# Fitting a minibinder to a strand edge of CarD

How does a small protein grip the edge of another protein's β-sheet? The backbone there offers hydrogen bonds, but water can make those too, and the surrounding side chains mix oily surfaces with charges. That is the problem posed by our site on CarD, an RNA polymerase-binding transcription factor from Clostridiaceae.

Here is the target sequence: MFSIGDKVVYPMQGIGVIERIEDKIFSGKNREYIIVKILSNNLEIMIPSDKILNSNLRKICDNSTLEDILFNISSKNNELHSTSAKERYQTNMTKVKSGLLKDSAEVVYDLILMNKEKSLNSSEKQLFNTARKFLVEEVSLIKNISETEAINFLDLNLN

And here is our starting minibinder, 70 residues long: AYASGKQDGRDFLLEIDLDEPRIIIYLKVGNKLTEARRRELPPENRDEIQAAHFEAMRNLAEGKLKPEFQ

Backbone model:
Amino acid sequence: MFSIGDKVVYPMQGIGVIERIEDKIFSGKNREYIIVKILSNNLEIMIPSDKILNSNLRKICDNSTLEDILFNISSKNNELHSTSAKERYQTNMTKVKSGLLKDSAEVVYDLILMNKEKSLNSSEKQLFNTARKFLVEEVSLIKNISETEAINFLDLNLN
Amino acid sequence: AYASGKQDGRDFLLEIDLDEPRIIIYLKVGNKLTEARRRELPPENRDEIQAAHFEAMRNLAEGKLKPEFQ
Repeated sequence: MFSIGDKVVYPMQGIGVIERIEDKIFSGKNREYIIVKILSNNLEIMIPSDKILNSNLRKICDNSTLEDILFNISSKNNELHSTSAKERYQTNMTKVKSGLLKDSAEVVYDLILMNKEKSLNSSEKQLFNTARKFLVEEVSLIKNISETEAINFLDLNLN
Repeated sequence: AYASGKQDGRDFLLEIDLDEPRIIIYLKVGNKLTEARRRELPPENRDEIQAAHFEAMRNLAEGKLKPEFQ
């Protein structure tokens, strides 16, 4: 259940806040909308309340969930070496688009490992920066720390 | 869903439906919506449909829309 004031994540846009819930008329249809204000830009996202479960909108995770995600990633034996670079990139792109914290963290970790073996190309660097930005934003809010501190925290846990 | 943004003092609405093989951007004046841009997409490529929606949202957020009347 979403409430006004909830901090949420919308796929590919990052962190938002549920600013209001109101009826709106678009194309002659009156529906209840959840209005999300994206913090990093000027967008408002208006989601019909009856489609909220299928919208990929989620509340920010709690700290225990974040710590579980990071622990599981650092302890996994990753076999992505058996897939082509093209497939690996497409898989990581799909993960970033999902908006899930686990998926963004996995992409950041995978690209860190790839970069240790061979410098990332421009597309991979852009994907890394996008995934890292979303991850840093959410960690900063989960732990109530600056983005600089969140970057340092992630460097310790994913390197 | 809809994404709302401003560009050059005008209000724009992007219709977001990641299953629909089209992108529609409206100019909003009061309660009236006028279609400003429409792009049809191949219905069989869902990744391309999704990517096009995210690109349109990014352009709206950055003030880079060029709405065209049809």

All structures and binding effects here are computed, and none is measured.

At the start, binder Tyr2 and Ser4, on the first strand, form backbone hydrogen bonds with target Met46 and Glu44. Binder Tyr2, Leu13 and Leu33 gather around target Phe26. Along the binder's helix, Phe54, Met57, Leu60 and Ala61 cover a surface that includes target Tyr10, Met12, Leu43 and Lys97. Each variant is made from the best design so far, the current lead, and compared with it.

## 1. Y2F+A3S

Our first variant, Y2F+A3S, is expected to be a much weaker binder. Binder Tyr2, which lies against target Phe26, Tyr33 and Met46, loses its hydroxyl, while position 3 gains one near target Glu44 and Ile45. No reliable bound structure emerges, so we cannot trace the damage to either mutation.

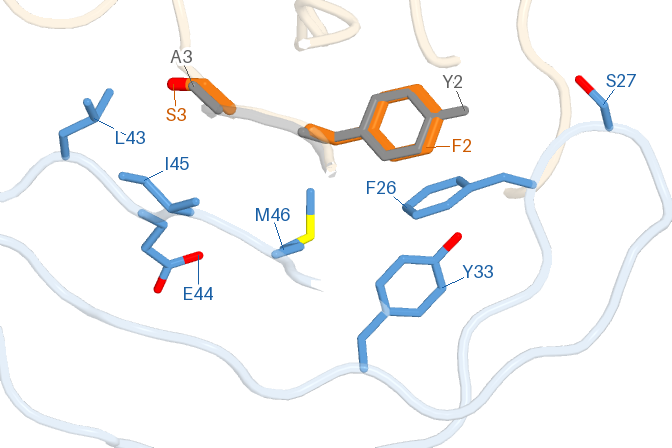
Y2F+A3S, with old side chains gray, new ones orange, and target residues, including Phe26, Tyr33, Ile45 and Met46, blue. The close-ups each come from a single predicted structure, whose polar contacts are dashed; the text follows the consensus of the predictions, so the two can differ.

## 2. A61E

With A61E, we expect a far weaker binder. The small helix alanine rests against target Asn41 and Leu43. Glutamate may be too large or too charged for that spot, though the variant cannot be placed on the target with enough certainty to check.

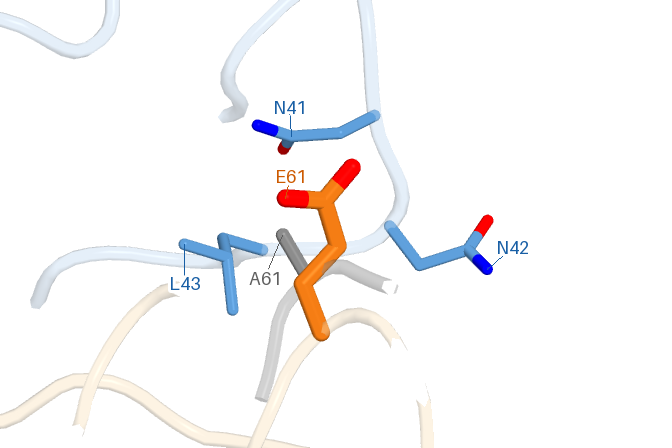
A61E beside target Asn41, Asn42 and Leu43.

## 3. F54E

F54E leaves predicted binding about the same. The helix phenylalanine touches target Met12 and Lys97, whereas glutamate keeps only Met12 and forms no salt bridge with the lysine. The ring seems dispensable in the starting design, which remains the current lead.

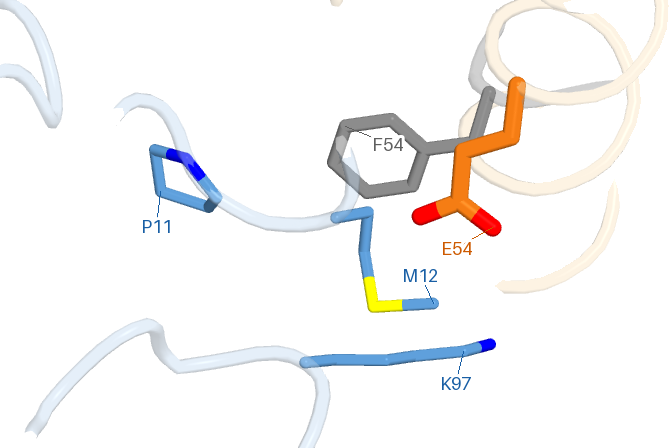
F54E with target Pro11, Met12 and Lys97.

## 4. L33M+F54W

Together, L33M+F54W are predicted to give a much weaker binder. On the binder's fourth strand, Met33 loses the leucine's contact with target Phe26. Binder Trp54 still meets target Met12 and Lys97, and binder Met57 gains target Ile45. Either the lost packing or the bulkier ring could be responsible.

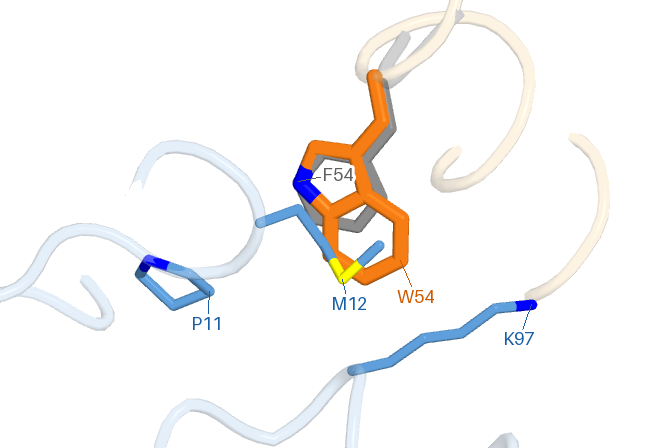
F54W near target Pro11, Met12 and Lys97.

## 5. I16P

Next is I16P, expected to be a far weaker binder. Ile16, on the binder's second strand, only grazes target Tyr10. Proline loses that touch, and binder Met57 also comes away from the tyrosine. Proline lacks an amide hydrogen and restricts the backbone, so it may distort the sheet that supports the helix.

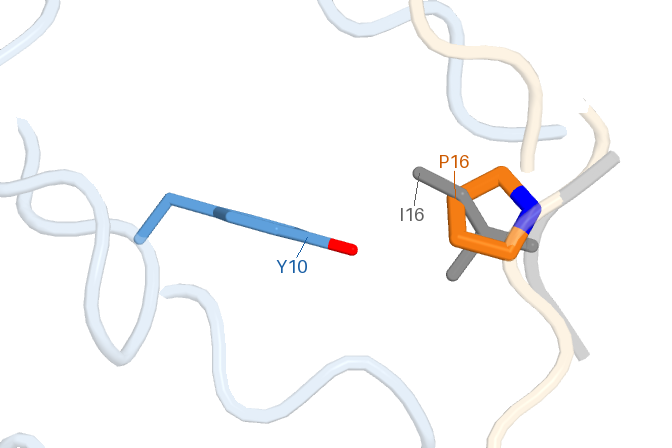
I16P and target Tyr10.

## 6. A3L+A51D

A3L+A51D is expected to be a stronger binder and becomes the current lead. On the first strand, binder Leu3 reaches target Leu43, which alanine did not. On the helix, binder Asp51 turns an idle position into a salt bridge with target Lys97. Both make chemical sense, but we cannot divide the credit.

Elsewhere, binder Leu18 meets target Asn56, and binder Leu33 gains a backbone hydrogen bond to target Ser27. In exchange, binder Leu60 and Ala61 loosen their hold on the target loop carrying Leu43.

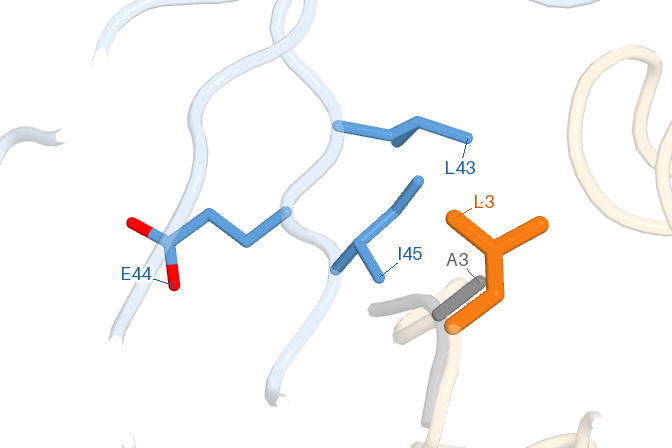
A3L alongside target Leu43, Glu44 and Ile45.

## 7. L33S

For L33S, the prediction is a weaker binder. Serine hardly reaches target Phe26, and the hydrogen bond to target Ser27 disappears. Binder Leu13, Lys28 and Asn31 also lose packing against target Met46, Phe26 and Ile25, respectively. In this lead, leucine's nonpolar bulk may help seat the whole flank.

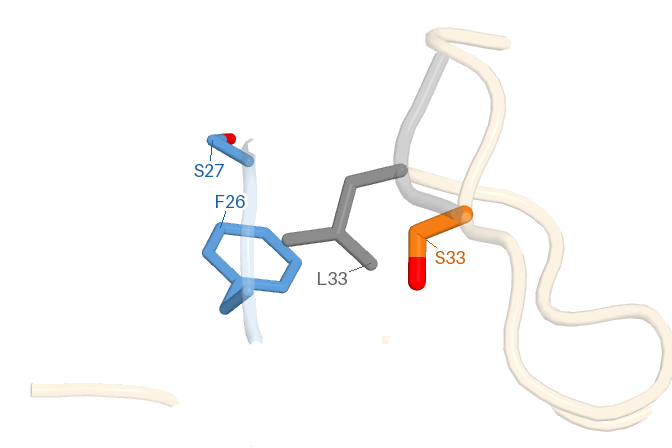
L33S next to target Phe26 and Ser27.

## 8. Y2M

Y2M alone yields what is expected to be a much weaker binder. Methionine preserves the backbone pairing and the packing with target Phe26 and Met46, but loses target Tyr33. Other contacts shift both ways, with binder Ala1 leaving target Ile47. A flat ring probably fills this aromatic corner better than a flexible chain.

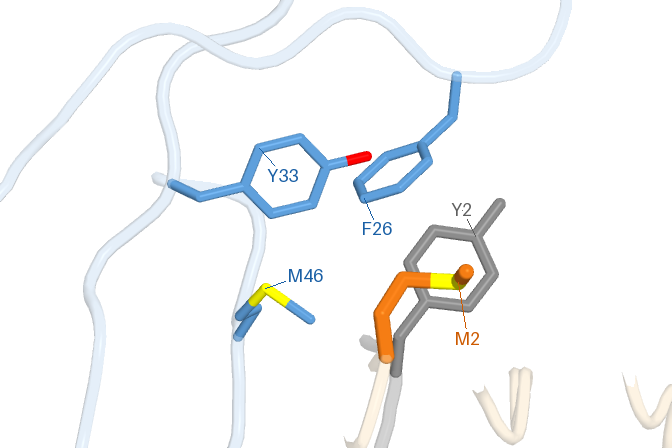
Y2M among target Phe26, Tyr33 and Met46.

## 9. L13I+Q50I

We expect a far weaker binder from L13I+Q50I. On the second strand, binder Leu13 sits against target Phe26 and Met46, which isoleucine only brushes. Helix position 50 skims target Lys97 before and after. That suggests isoleucine's branch near the backbone fits poorly at 13, although the mutation is not tested alone.

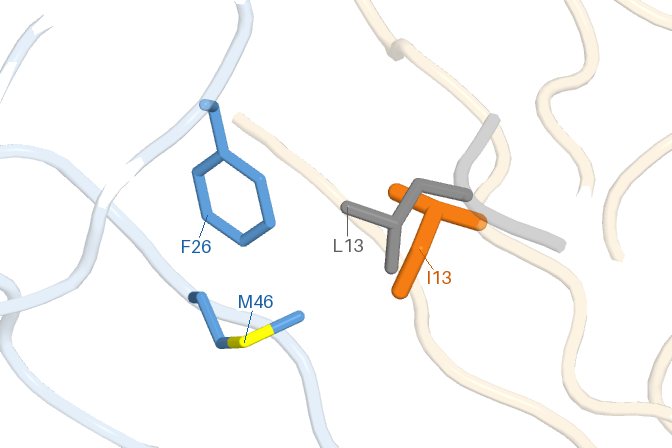
L13I with target Phe26 and Met46.

## 10. L33I+D47Q

The pair L33I+D47Q is predicted to be a much weaker binder. Binder Ile33 still covers target Phe26, but both it and binder Asn31 lose their hydrogen bonds to target Ser27. On the helix, D47Q removes a negative charge and a faint contact with target Lys97. Either change could matter.

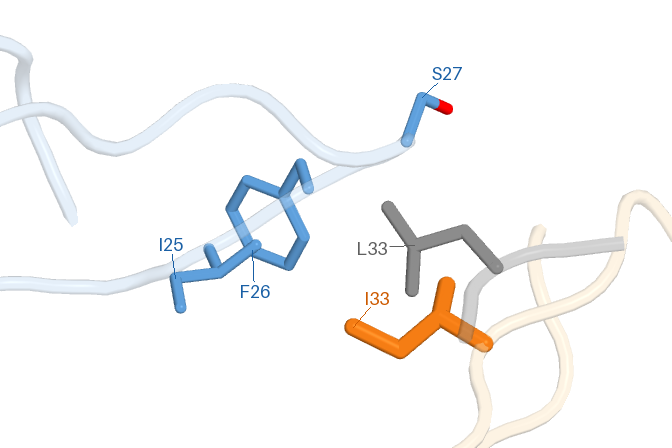
L33I beside target Ile25, Phe26 and Ser27.

## 11. K28I+A61E

Combining K28I+A61E gives a far weaker binder, by prediction. Lys28, on the binder's third strand, leans on target Phe26, as lysine's long carbon chain allows. Isoleucine loses that contact, and binder Tyr2 slips off the same ring. Binder Glu61 does contact target Leu43, but its earlier result keeps it under suspicion too.

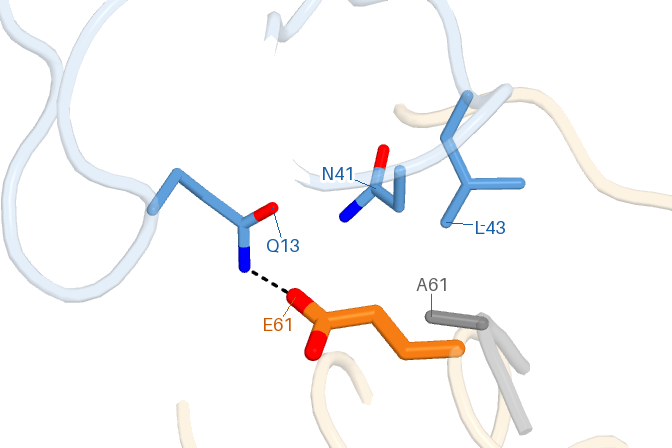
A61E near target Gln13, Asn41 and Leu43.

## 12. A1M+L3V

With A1M+L3V we expect a stronger binder, and both mutations go forward. Binder Ala1 rested on target Ile47 alone, while the longer methionine adds target Tyr10 and Ile45. Binder Val3, a natural strand former, keeps target Leu43 and adds Ile45. Broader hydrophobic coverage plausibly explains the pair's gain.

Binder Lys6 also acquires a backbone hydrogen bond to target Asn42, and binder Met57 and Leu60 settle onto target Ile45 and Leu43. Some packing by binder Leu13, Leu18 and Lys28 is given up.

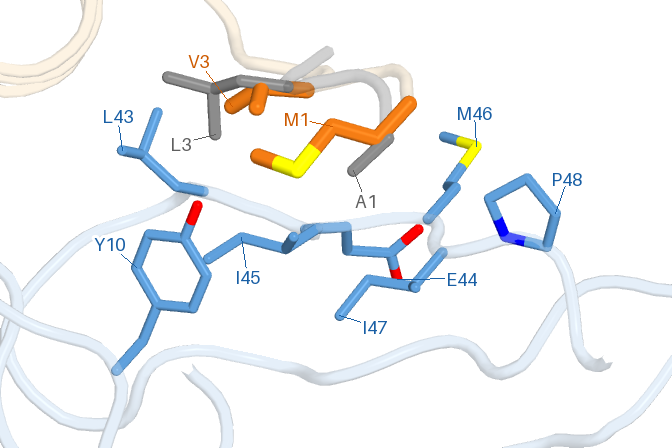
A1M+L3V with target residues including Tyr10, Leu43, Ile45 and Ile47.

## 13. F54W+A61G

F54W+A61G is expected to be a much weaker binder. In the current lead, binder Phe54 touches target Pro11, Met12 and Lys97, and tryptophan retains only the lysine. Binder Gly61 gives up alanine's packing, and its neighbour Leu60 leaves target Leu43. An oversized ring and a helix-loosening glycine may both contribute.

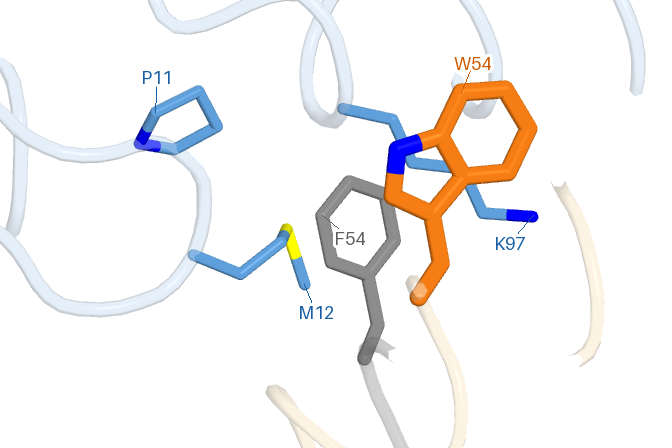
F54W alongside target Pro11, Met12 and Lys97.

## 14. A36L

A36L makes a stronger predicted binder, our new current lead. Neither alanine nor leucine at this fourth-strand position has a lasting contact with the target, so the contacts do not explain the gain. Better packing within the binder is one untested possibility.

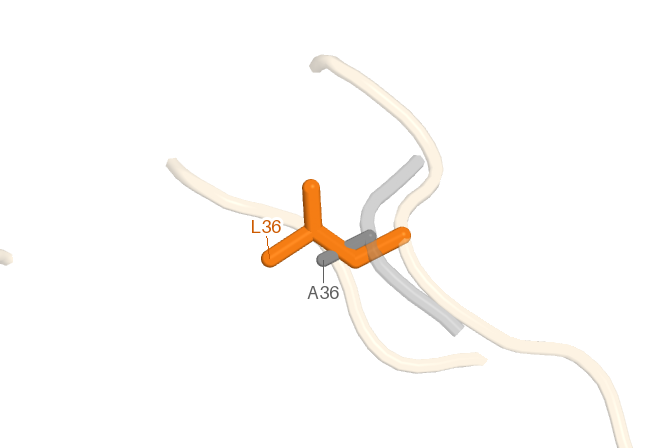
A36L, with no target residue close enough to be drawn.

## 15. L33Y+Q50M

Expected binding is essentially unchanged by L33Y+Q50M, and neither mutation is kept. Binder Leu33 now only brushes target Phe26, and tyrosine makes no stable contact. Binder position 50 grazes target Asn56 either way. Position 33 may be more tolerant now because it has little contact left to lose.

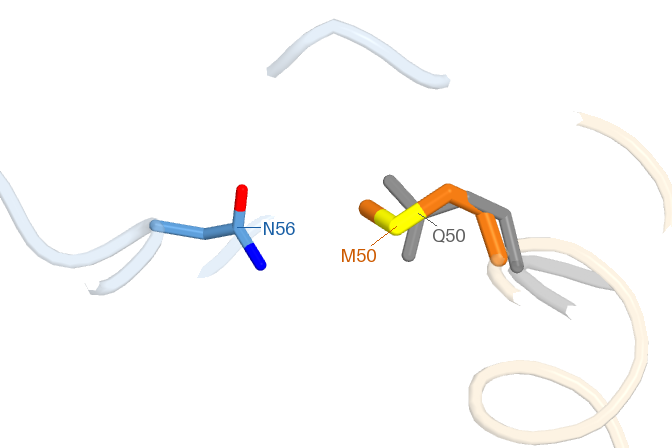
Q50M near target Asn56.

## 16. F54M+A61V

For F54M+A61V, we expect a far weaker binder. Binder Met54 keeps target Met12 and Lys97 but loses Pro11, while binder Val61 touches target Asn41 and Leu43 just as alanine did. Binder His53 loses a hydrogen bond to target Tyr10, and binder Met57 leaves target Ile45, suggesting that the helix sits differently.

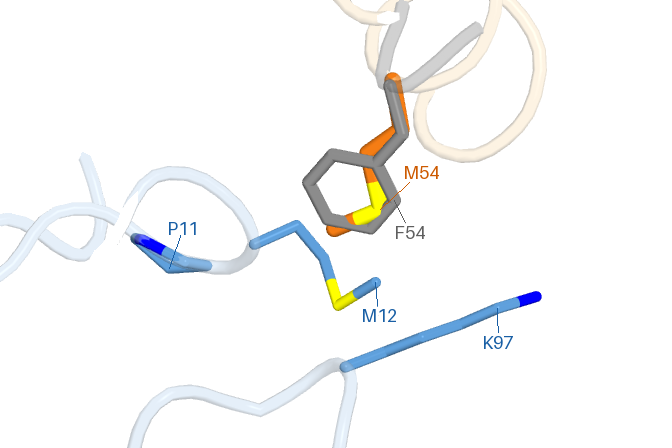
F54M with target Pro11, Met12 and Lys97.

## 17. F54M

On its own, F54M is expected to be a weaker binder. The contact with target Pro11 and the hydrogen bond to target Tyr10 again disappear, despite gains elsewhere. The starting design had neither, which may explain why it tolerated glutamate here. This loss is milder than the previous one, implying that A61V adds its own cost in that pair.

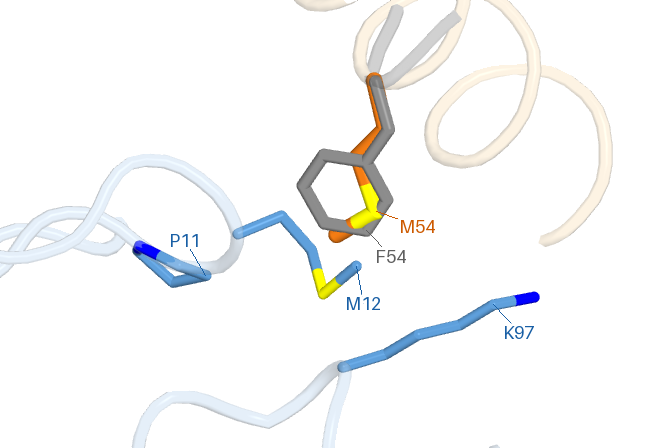
F54M beside target Pro11, Met12 and Lys97.

## 18. H53M

H53M is predicted to bind about as well as the current lead, which stays. The helix histidine both packs against and hydrogen-bonds to target Tyr10, which methionine scarcely touches. Binder Met1 meanwhile gains contact with target Ile45. Either that compensates, or the histidine's interactions are worth little.

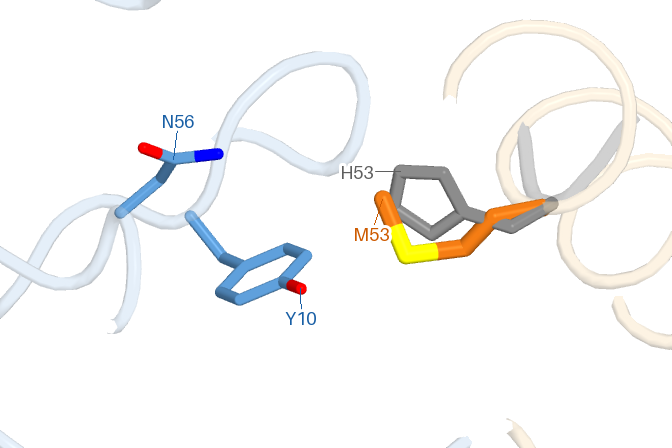
H53M with target Tyr10 and Asn56.

## 19. Y2F+S4E

Y2F+S4E is expected to be neither a stronger nor a weaker binder, and is not adopted. Binder Phe2 preserves all the tyrosine's contacts. Binder Glu4 keeps its backbone bond to target Glu44 and adds packing against target Met46, perhaps offset by bringing two negative charges together. The tyrosine hydroxyl looks dispensable here. That casts suspicion on A3S in our first variant, though the surrounding design differs.

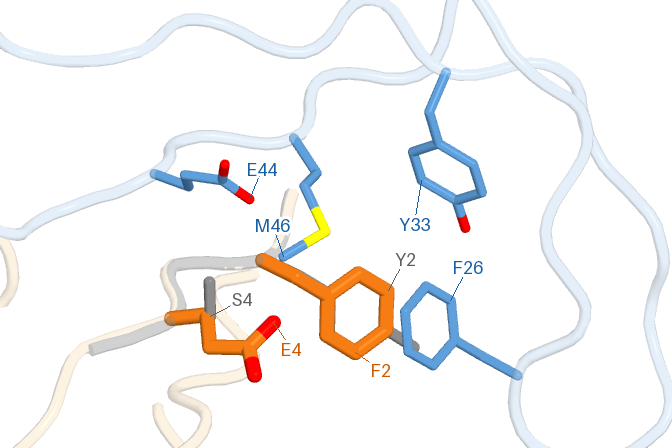
Y2F+S4E among target Phe26, Tyr33, Glu44 and Met46.

## What this target wants

The best design overall is variant 14, carrying A1M+A3V+A36L+A51D relative to the start. It is expected to be a much stronger binder than the starting design, and its interface is predicted with confidence.

Its sequence is: MYVSGKQDGRDFLLEIDLDEPRIIIYLKVGNKLTELRRRELPPENRDEIQDAHFEAMRNLAEGKLKPEFQ

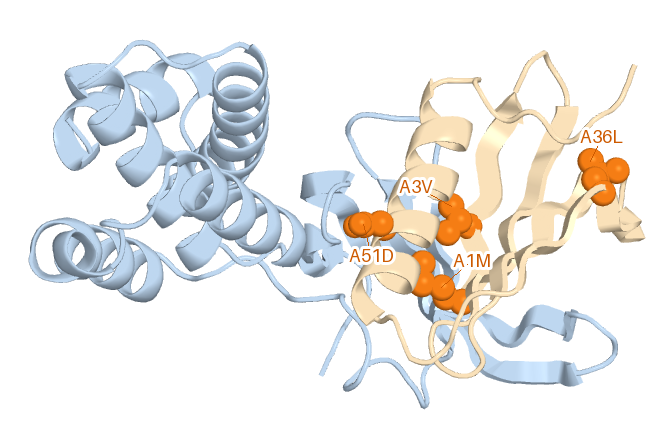
The final complex, with the target pale blue, the binder pale orange, and side chains that differ from the start as orange spheres.

The predictions favor a first strand that pairs with the backbone of target Glu44 and Met46 and covers the nonpolar surface on both sides. That means an aromatic ring at binder position 2, facing target Phe26, Tyr33 and Met46, and hydrophobic residues at 1 and 3, where methionine and valine succeed together. Further across the binder's sheet, they favor keeping Leu13 against target Phe26, and leucine at 36 for reasons the interface does not reveal.

On the binder's helix, they favor Phe54 against target Pro11 and Met12, and a small alanine at 61. Binder Asp51 complements target Lys97, though its benefit is never isolated, and binder Met57 and Leu60 supply nonpolar packing but are never varied.

The predictions argue against proline at binder position 16, glutamate or added bulk at 61, and methionine in place of the rings at 2 and 54. Tryptophan at 54 also fares poorly, though only tested in pairs. Finally, tolerance at 33 and 54 appears to shift as the interface changes, so judge each mutation against the contacts of the design in hand.